The target is a MoaD/ThiS family protein from a Chloroflexota bacterium.

Target sequence: MITVLIPQPLRTLTNGESVLTAEGHNIRAVIRDLAPRYPELTDRLVDGSKIGRGISLAINGDVVSTGLITRVPEGAEIAIVPQISGGSRDYRPAVSTAIEAVKPCR

Starting antibody Fv, with heavy (HC) and light (LC) chains each numbered sequentially: VH: QVQLVQSGAEVKKPGASVKVSCKAFGYNFNLGLLHWVRQAPGQGLEWVGWISTNLDVTRYAQKFQGRVTMTRDTSISTAYMELSRLRSDDTAVYYCARPSRDLPGALASWGQGTMVTVSS VL: DIQMTQSPSSVSASVGDRVTIACQASQYIKDNLNWYQQRPGKAPQLLIYKASNLHSGVPSRFSGSGSGTDFTLTINSLQPEDFATYYCQQSHYVDWTFGGGTKLEIK

Computed backbone of the complex, before any changes:
Amino acid sequence: MITVLIPQPLRTLTNGESVLTAEGHNIRAVIRDLAPRYPELTDRLVDGSKIGRGISLAINGDVVSTGLITRVPEGAEIAIVPQISGGSRDYRPAVSTAIEAVKPCR
Amino acid sequence: QVQLVQSGAEVKKPGASVKVSCKAFGYNFNLGLLHWVRQAPGQGLEWVGWISTNLDVTRYAQKFQGRVTMTRDTSISTAYMELSRLRSDDTAVYYCARPSRDLPGALASWGQGTMVTVSS
Amino acid sequence: DIQMTQSPSSVSASVGDRVTIACQASQYIKDNLNWYQQRPGKAPQLLIYKASNLHSGVPSRFSGSGSGTDFTLTINSLQPEDFATYYCQQSHYVDWTFGGGTKLEIK
């Protein structure tokens, strides 16, 4: 069983849940296991064959650098970390990558 | 900019299958989720299911489980919905639709619809 | 399975009128409610997302409100192009459902 930690900006995609459970032996498999339950979340986590833009993942505190094929040990904890341009731009409401529907600094 | 263009109308007999296509334009590898929604003549909208074109994972409404198959070909940016064992109450316009990335719970873009008529 | 109930099923109104359409969910859906407009012979178009937010390009005479189970769409000062069918849709649960629709007809 894998524990997946959801950061505040993405909790609108999990109906407010901050902790999910999943199964899988690598990052792709874990995301595929989540997809039937959380399709909008998992759509953000993948961009073709790569981890989604603006997202980092950490497995047991170690940032993933080898993409979706990265092995996930049994019982691991995966943290999803949104990447923020300039570090301090992670603002009160989560800002998606699509800007045309909302004002930039809302 | 994003356009969803669907295949043409189909006339089928009961018991046959139909496969409707949906080609995306103005869209790159990040095809994301694609939903299918149908509307029988004079009736409301009915959600059929979705496919994650990146992950090749599907979810179908219970009513269609066992009769619907959704697939995609990412090399031509095209999704497909196949409905088997057709009956007259499957007569409907079938739409493909997708959310934008900033509006994940809402269908911001729709295809023009494909009329499927099932008659003996 | 969650049901979305729209009322009224149809309404007749004149240009310039104010119309309110209701949508009720059978279970709690927070603000995960969208509204669509469908003109005759056309595909649906998104009007409002997350209960109250206007989609890009939607005129300000449209507004939405509600949370939990009870939602409304209001159209102020009806225009000729607003005579259409309106659908609510919930995205709170993974299996999406639409309301039965409200047909707005010219009086």

All structures and binding effects described here are computed predictions, not measurements.

What do HC Gly32Arg and HC Asp102Trp do to the starting design, where Gly32 only grazes target Asp43 and Asp102 has no steady contact?

Result: The mutant ranks better, and both mutations are kept. HC Arg32 lies against target Asp43, forming a salt bridge and a hydrogen bond to its backbone. The pose shifts, adding hydrogen bonds from HC Leu33 to target Asp43 and from HC Arg101 to target Arg53. HC Trp102 finds no lasting partner, so the new charge pair is the likelier, though unproven, explanation.

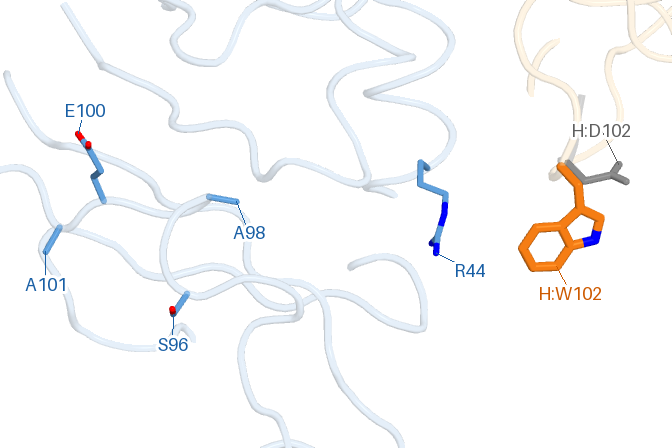
HC Asp102Trp, with the old side chain gray, the new one orange, and target residues including Arg44 and Glu100 blue. The close-ups each come from a single predicted structure, whose polar contacts are dashed; the description keeps to bonds found in a majority of the models.

How do HC Arg32Lys and HC Leu55Val fare? Arg32 pairs with target Asp43, while Leu55 rests against target Ile31, Arg32 and Val46 and hydrogen-bonds through its backbone to that arginine.

Result: This pair is predicted to impair binding greatly. No reliable pose emerges, so contacts cannot explain why. Although charge and hydrophobicity are preserved, both side chains become shorter, which may matter.

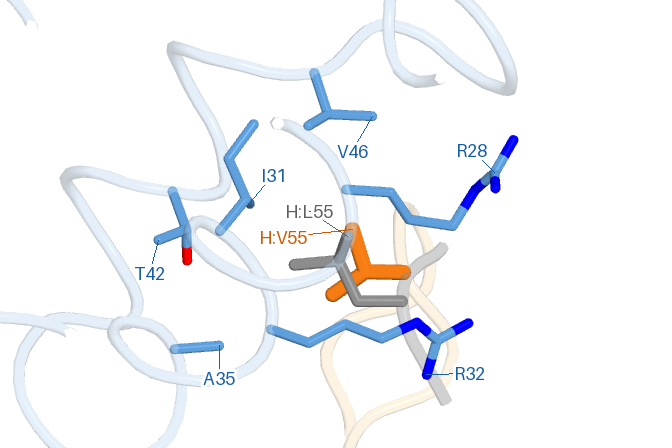
HC Leu55Val with target Ile31, Arg32 and Val46.

What about HC Leu55Trp with LC Asn32Phe? The leucine covers target Ile31, Arg32 and Val46, and the asparagine hydrogen-bonds to target Asn15.

Result: The mutant ranks far worse than the best design so far and cannot be placed with confidence. Tryptophan may crowd the leucine's site, and a phenylalanine side chain cannot make the asparagine's hydrogen bond.

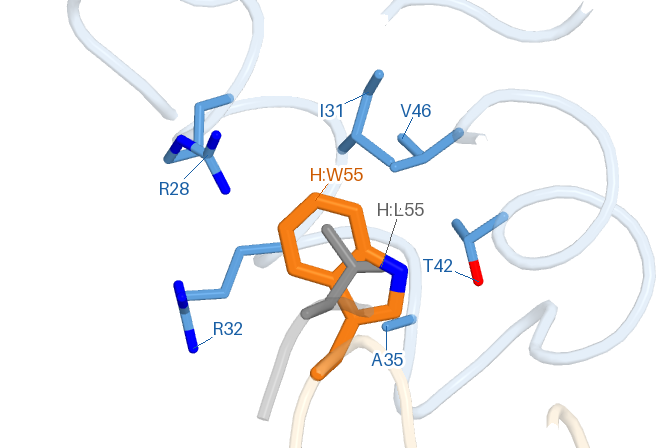
HC Leu55Trp with target Ile31, Arg32 and Val46.

What follows from HC Leu33His and HC Leu55Phe? Leu33 contacts target Pro39, Glu40 and Asp43, and Leu55 sits by target Ile31 and Val46.

Result: This is a much poorer predicted binder, with no dependable pose. Rigid rings may fit these surfaces less well than leucine does.

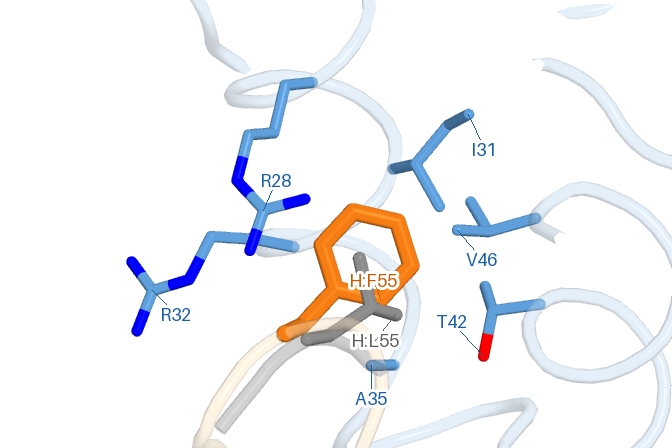
HC Leu55Phe, overlaid on the earlier pose, with target Ile31, Arg32 and Val46.

What happens with HC Arg32Gly and LC Trp96Ala, given that the arginine bridges to target Asp43 and the tryptophan just brushes target Glu40?

Result: The mutations are predicted to impair binding sharply, leaving the pose uncertain. Glycine cannot form the salt bridge, and the tryptophan may support the neighbouring loops despite its slight target contact.

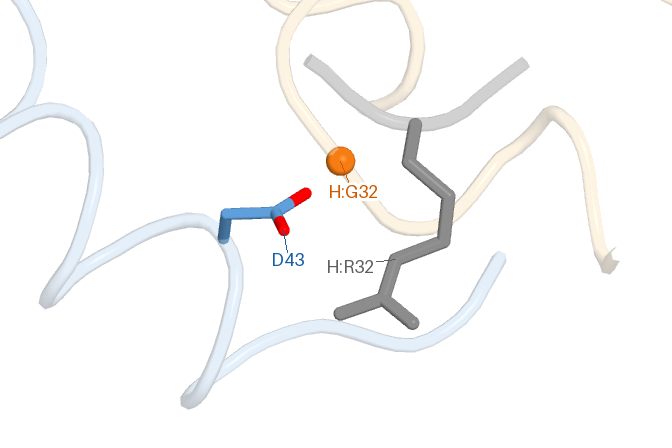
HC Arg32Gly, overlaid on the earlier pose, with target Asp43.

How does HC Leu55Val combine with HC Val57Glu? Leu55 meets target Ile31, Arg32 and Val46, while Val57 meets target Arg32, Ala35 and Pro36.

Result: The mutant ranks far worse, and its placement is unresolved. Glutamate could in principle pair with target Arg32, but burying a charge against alanine and proline is probably costly.

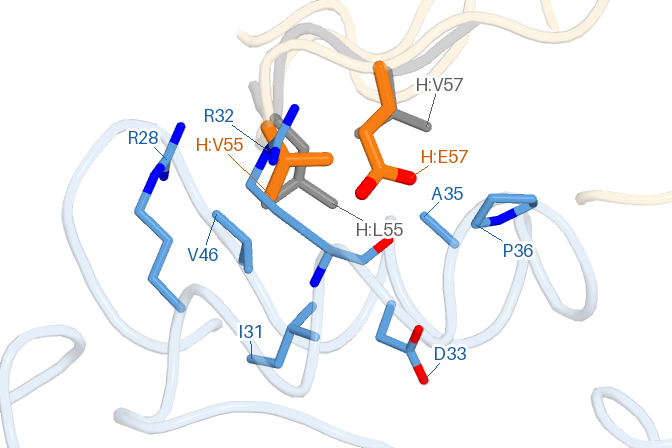
HC Leu55Val and Val57Glu, overlaid on the earlier pose, with target Ile31, Arg32, Ala35 and Pro36.

What do HC Trp50Tyr and HC Arg59Tyr do? Trp50 spans target Ala35, Pro36 and Pro39, and Arg59 hydrogen-bonds to the backbone of target Pro36.

Result: They yield a much poorer predicted binder without a trustworthy pose. Tyrosine offers less surface than tryptophan and different bonding geometry from arginine, so either mutation could loosen the fit.

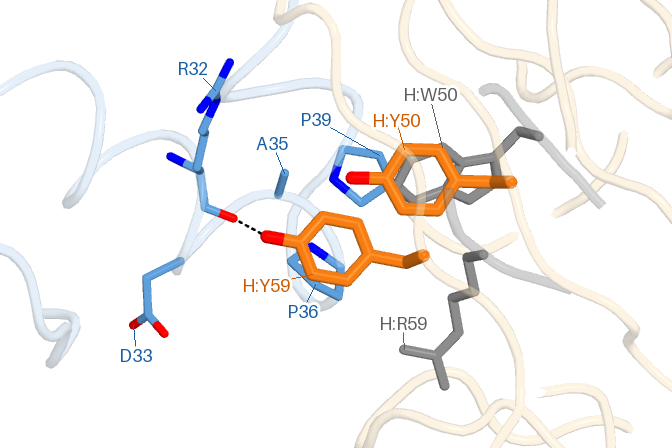
HC Trp50Tyr and Arg59Tyr with target Ala35, Pro36 and Pro39.

What about HC Leu55Ile and HC Arg101Thr? Leu55 lies on the patch around target Ile31, while Arg101 hydrogen-bonds to the backbone of target Arg53 and sits near the like-charged target Arg44.

Result: The pair ranks far worse and gives no reliable complex. Any relief of repulsion may be outweighed by losing arginine's reach or by isoleucine's different branching.

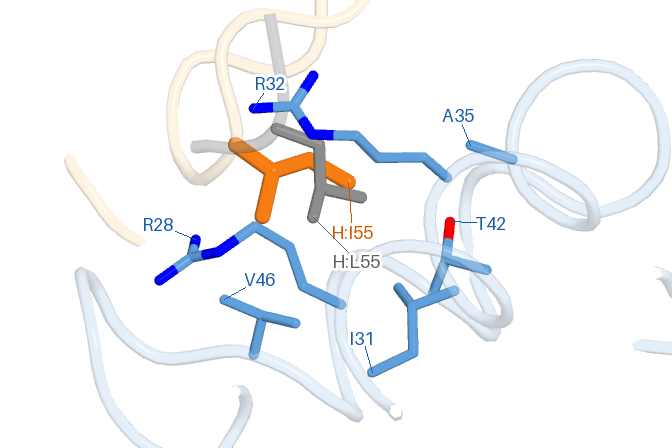
HC Leu55Ile with target Ile31, Arg32 and Val46.

How do HC Leu33Tyr and LC Val94Glu fare, when the leucine touches target Pro39, Glu40 and Asp43 and the valine leans on target Arg37?

Result: They are predicted to impair binding severely. With no settled pose, one can only suggest that tyrosine is too bulky, or that target Arg37 is better met here by nonpolar packing than by an opposite charge.

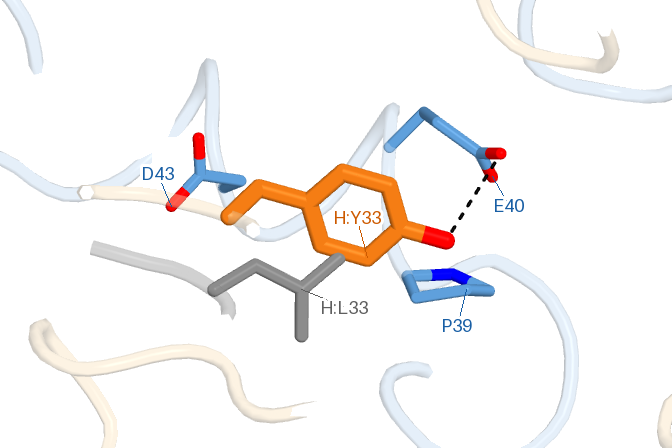
HC Leu33Tyr with target Pro39, Glu40 and Asp43.

What comes of HC Pro99Leu and the reversion HC Trp102Asp, where neither old residue steadily contacts the target?

Result: The mutant is a better predicted binder and becomes the best design so far, carrying HC Arg32, Leu99 and Asp102. Leu99 now packs against target Glu40, while Asp102 has no stable partner. HC Pro104 loses its contact with that glutamate, and HC Arg101 its bond to target Arg53. The new packing or a freer loop may help, but the reversion could also contribute.

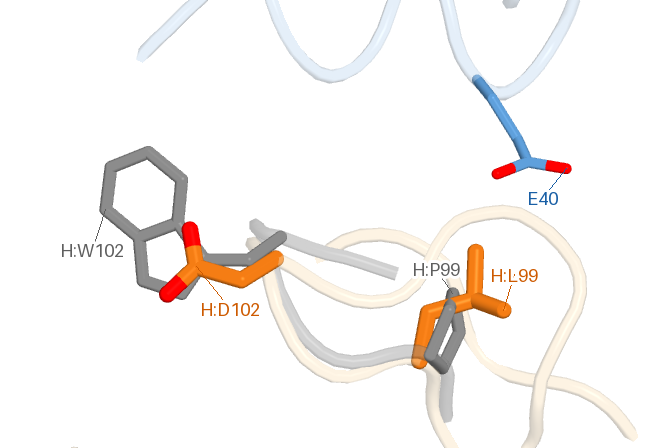
HC Pro99Leu and Trp102Asp with target Glu40.

What happens with HC Leu55Val and HC Val57Trp? Between them, the old residues cover target Ile31, Arg32, Ala35, Pro36 and Val46.

Result: The mutant ranks far worse. HC Val55 contacts target Val46 and Gly48, while HC Trp57 spreads over target Arg28, Ile31, Arg32 and Ala35, leaving Pro36. Backbone hydrogen bonds from HC Asn54 and Asp56 disappear, as does LC Val94's contact with target Pro39. The large ring seems to take over part of the leucine's site at the loop's expense.

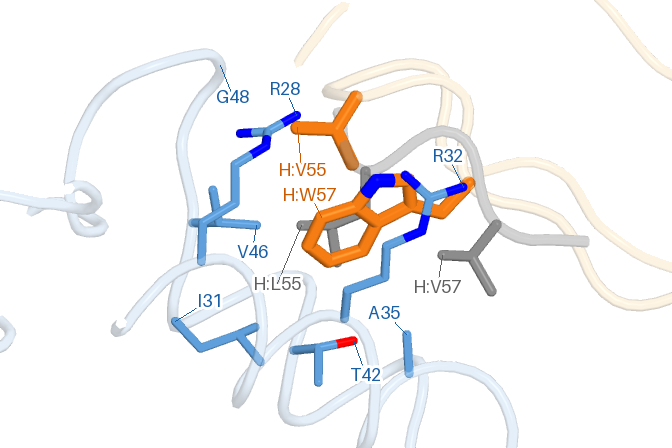
HC Leu55Val and Val57Trp with target Arg28, Ile31, Arg32, Val46 and Gly48.

What about HC Arg32Tyr and HC Leu55Asp, which replace the partner of target Asp43 and the residue covering target Ile31 and Val46?

Result: This is a far poorer predicted binder, with an uncertain pose. Losing a salt bridge and putting a charge on a hydrophobic patch are both plausible causes.

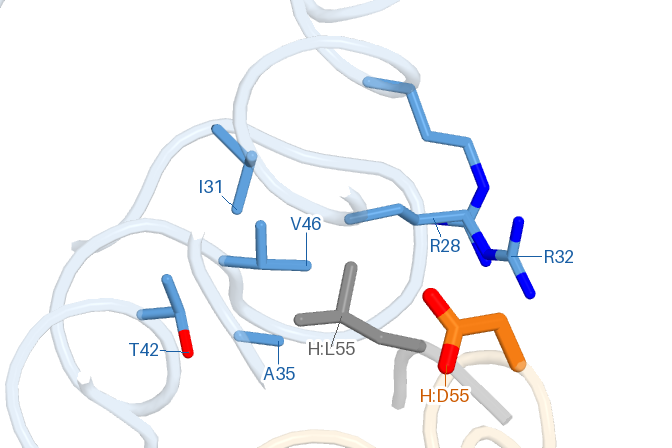
HC Leu55Asp, overlaid on the earlier pose, with target Ile31, Arg32 and Val46.

How do HC Leu55Tyr and HC Pro104Arg compare? The leucine contacts target Ile31, Arg32 and Val46, and the proline rests on target Leu13.

Result: They rank far worse than the best design so far, and no convincing pose is found. Both bring larger, more polar side chains to mostly nonpolar contacts, which may disrupt packing.

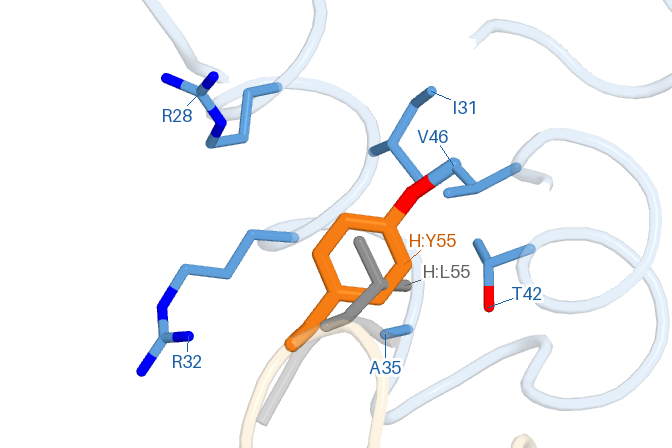
HC Leu55Tyr with target Ile31, Arg32 and Val46.

What do HC Asn30Gly and HC Asn54Leu do? Asn30 grazes target Asp47, while Asn54 hydrogen-bonds to target Arg28 through its own backbone and also to the backbone of target Gly48.

Result: They are predicted to impair binding. The antibody adopts a different pose, with HC Gly30 brushing target Gly61 and HC Leu54 lightly touching target residues including Ala58, Val81 and Tyr91. The asparagines' polar contacts may help specify where it sits.

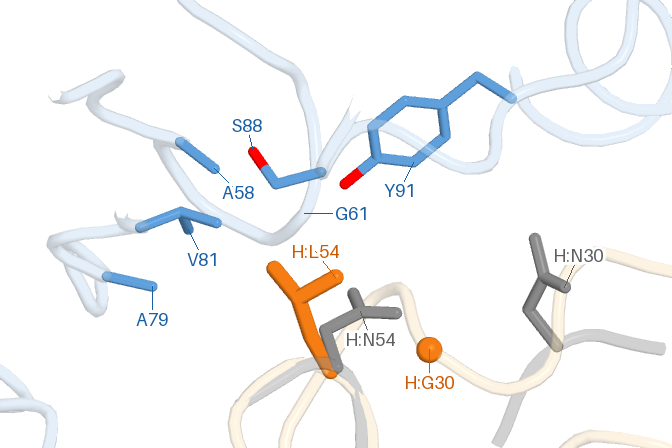
HC Asn30Gly and Asn54Leu, with the old binder overlaid on the new pose, beside target Ala58, Gly61, Val81 and Tyr91.

What comes of HC Phe29Ser and HC Ser52Asn, at two positions without steady target contact?

Result: The pair is predicted to improve binding greatly, and both mutations are kept. HC Ser29 has no lasting contact, and HC Asn52 only skims target Thr42 and Asp43. HC Asn54 gains packing against target Gly48, while HC Arg32 loses its bond to the backbone of target Asp43 but keeps the salt bridge. These small changes do not explain so large a gain, though the loops may settle more favorably.

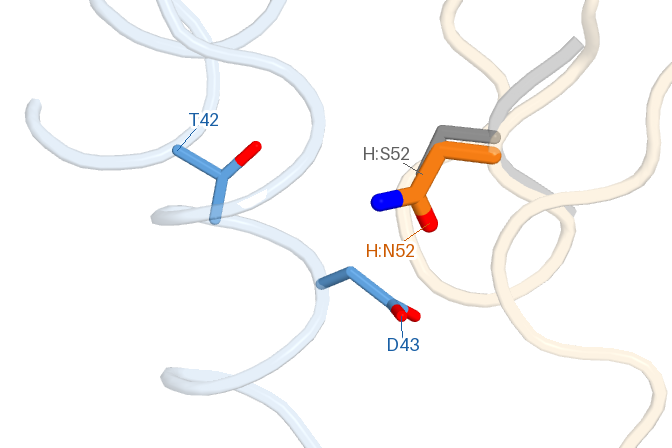
HC Ser52Asn with target Thr42 and Asp43.

This mutant is the best design overall. It differs from the start by HC Phe29Ser, Gly32Arg, Ser52Asn and Pro99Leu, ranks far better, and has a confidently predicted interface.

Final sequence: VH: QVQLVQSGAEVKKPGASVKVSCKAFGYNSNLRLLHWVRQAPGQGLEWVGWINTNLDVTRYAQKFQGRVTMTRDTSISTAYMELSRLRSDDTAVYYCARLSRDLPGALASWGQGTMVTVSS VL: DIQMTQSPSSVSASVGDRVTIACQASQYIKDNLNWYQQRPGKAPQLLIYKASNLHSGVPSRFSGSGSGTDFTLTINSLQPEDFATYYCQQSHYVDWTFGGGTKLEIK

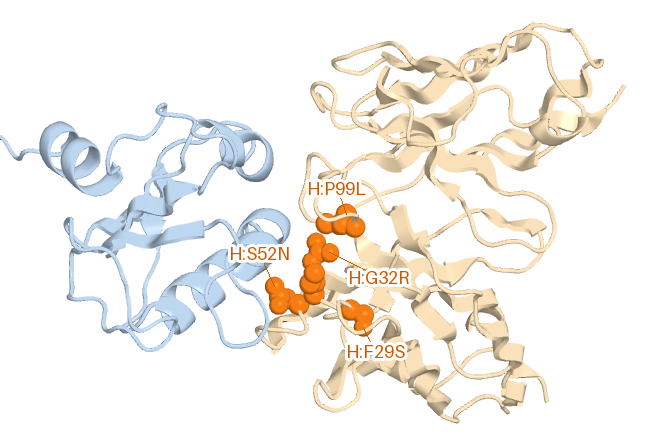
The final complex, with the target pale blue, the binder pale orange and side chains that differ from the start as orange spheres.

The predictions favor closely fitted nonpolar side chains along the target's helical face: HC Leu55 on target Ile31 and Val46, HC Val57 and Trp50 around target Pro36, and HC Leu33 and Leu99 by target Glu40. HC Pro104 on target Leu13 and LC Val94 on target Arg37 and Pro39 extend this packing.

Around that core, they favor a positive HC Arg32 opposite target Asp43, and hydrogen bonds from HC Asn30 to target Asp47, HC Asn54 to the backbone of target Val46 and Gly48, and HC Arg59 to that of target Pro36. The small polar HC Ser29 and Asn52 are favored as a pair.

They argue against adding bulk or charge at established nonpolar contacts. Every mutant replacing HC Leu55 ranks far worse, although each carries a second mutation. All the predicted gains come from positions that previously made little or no target contact.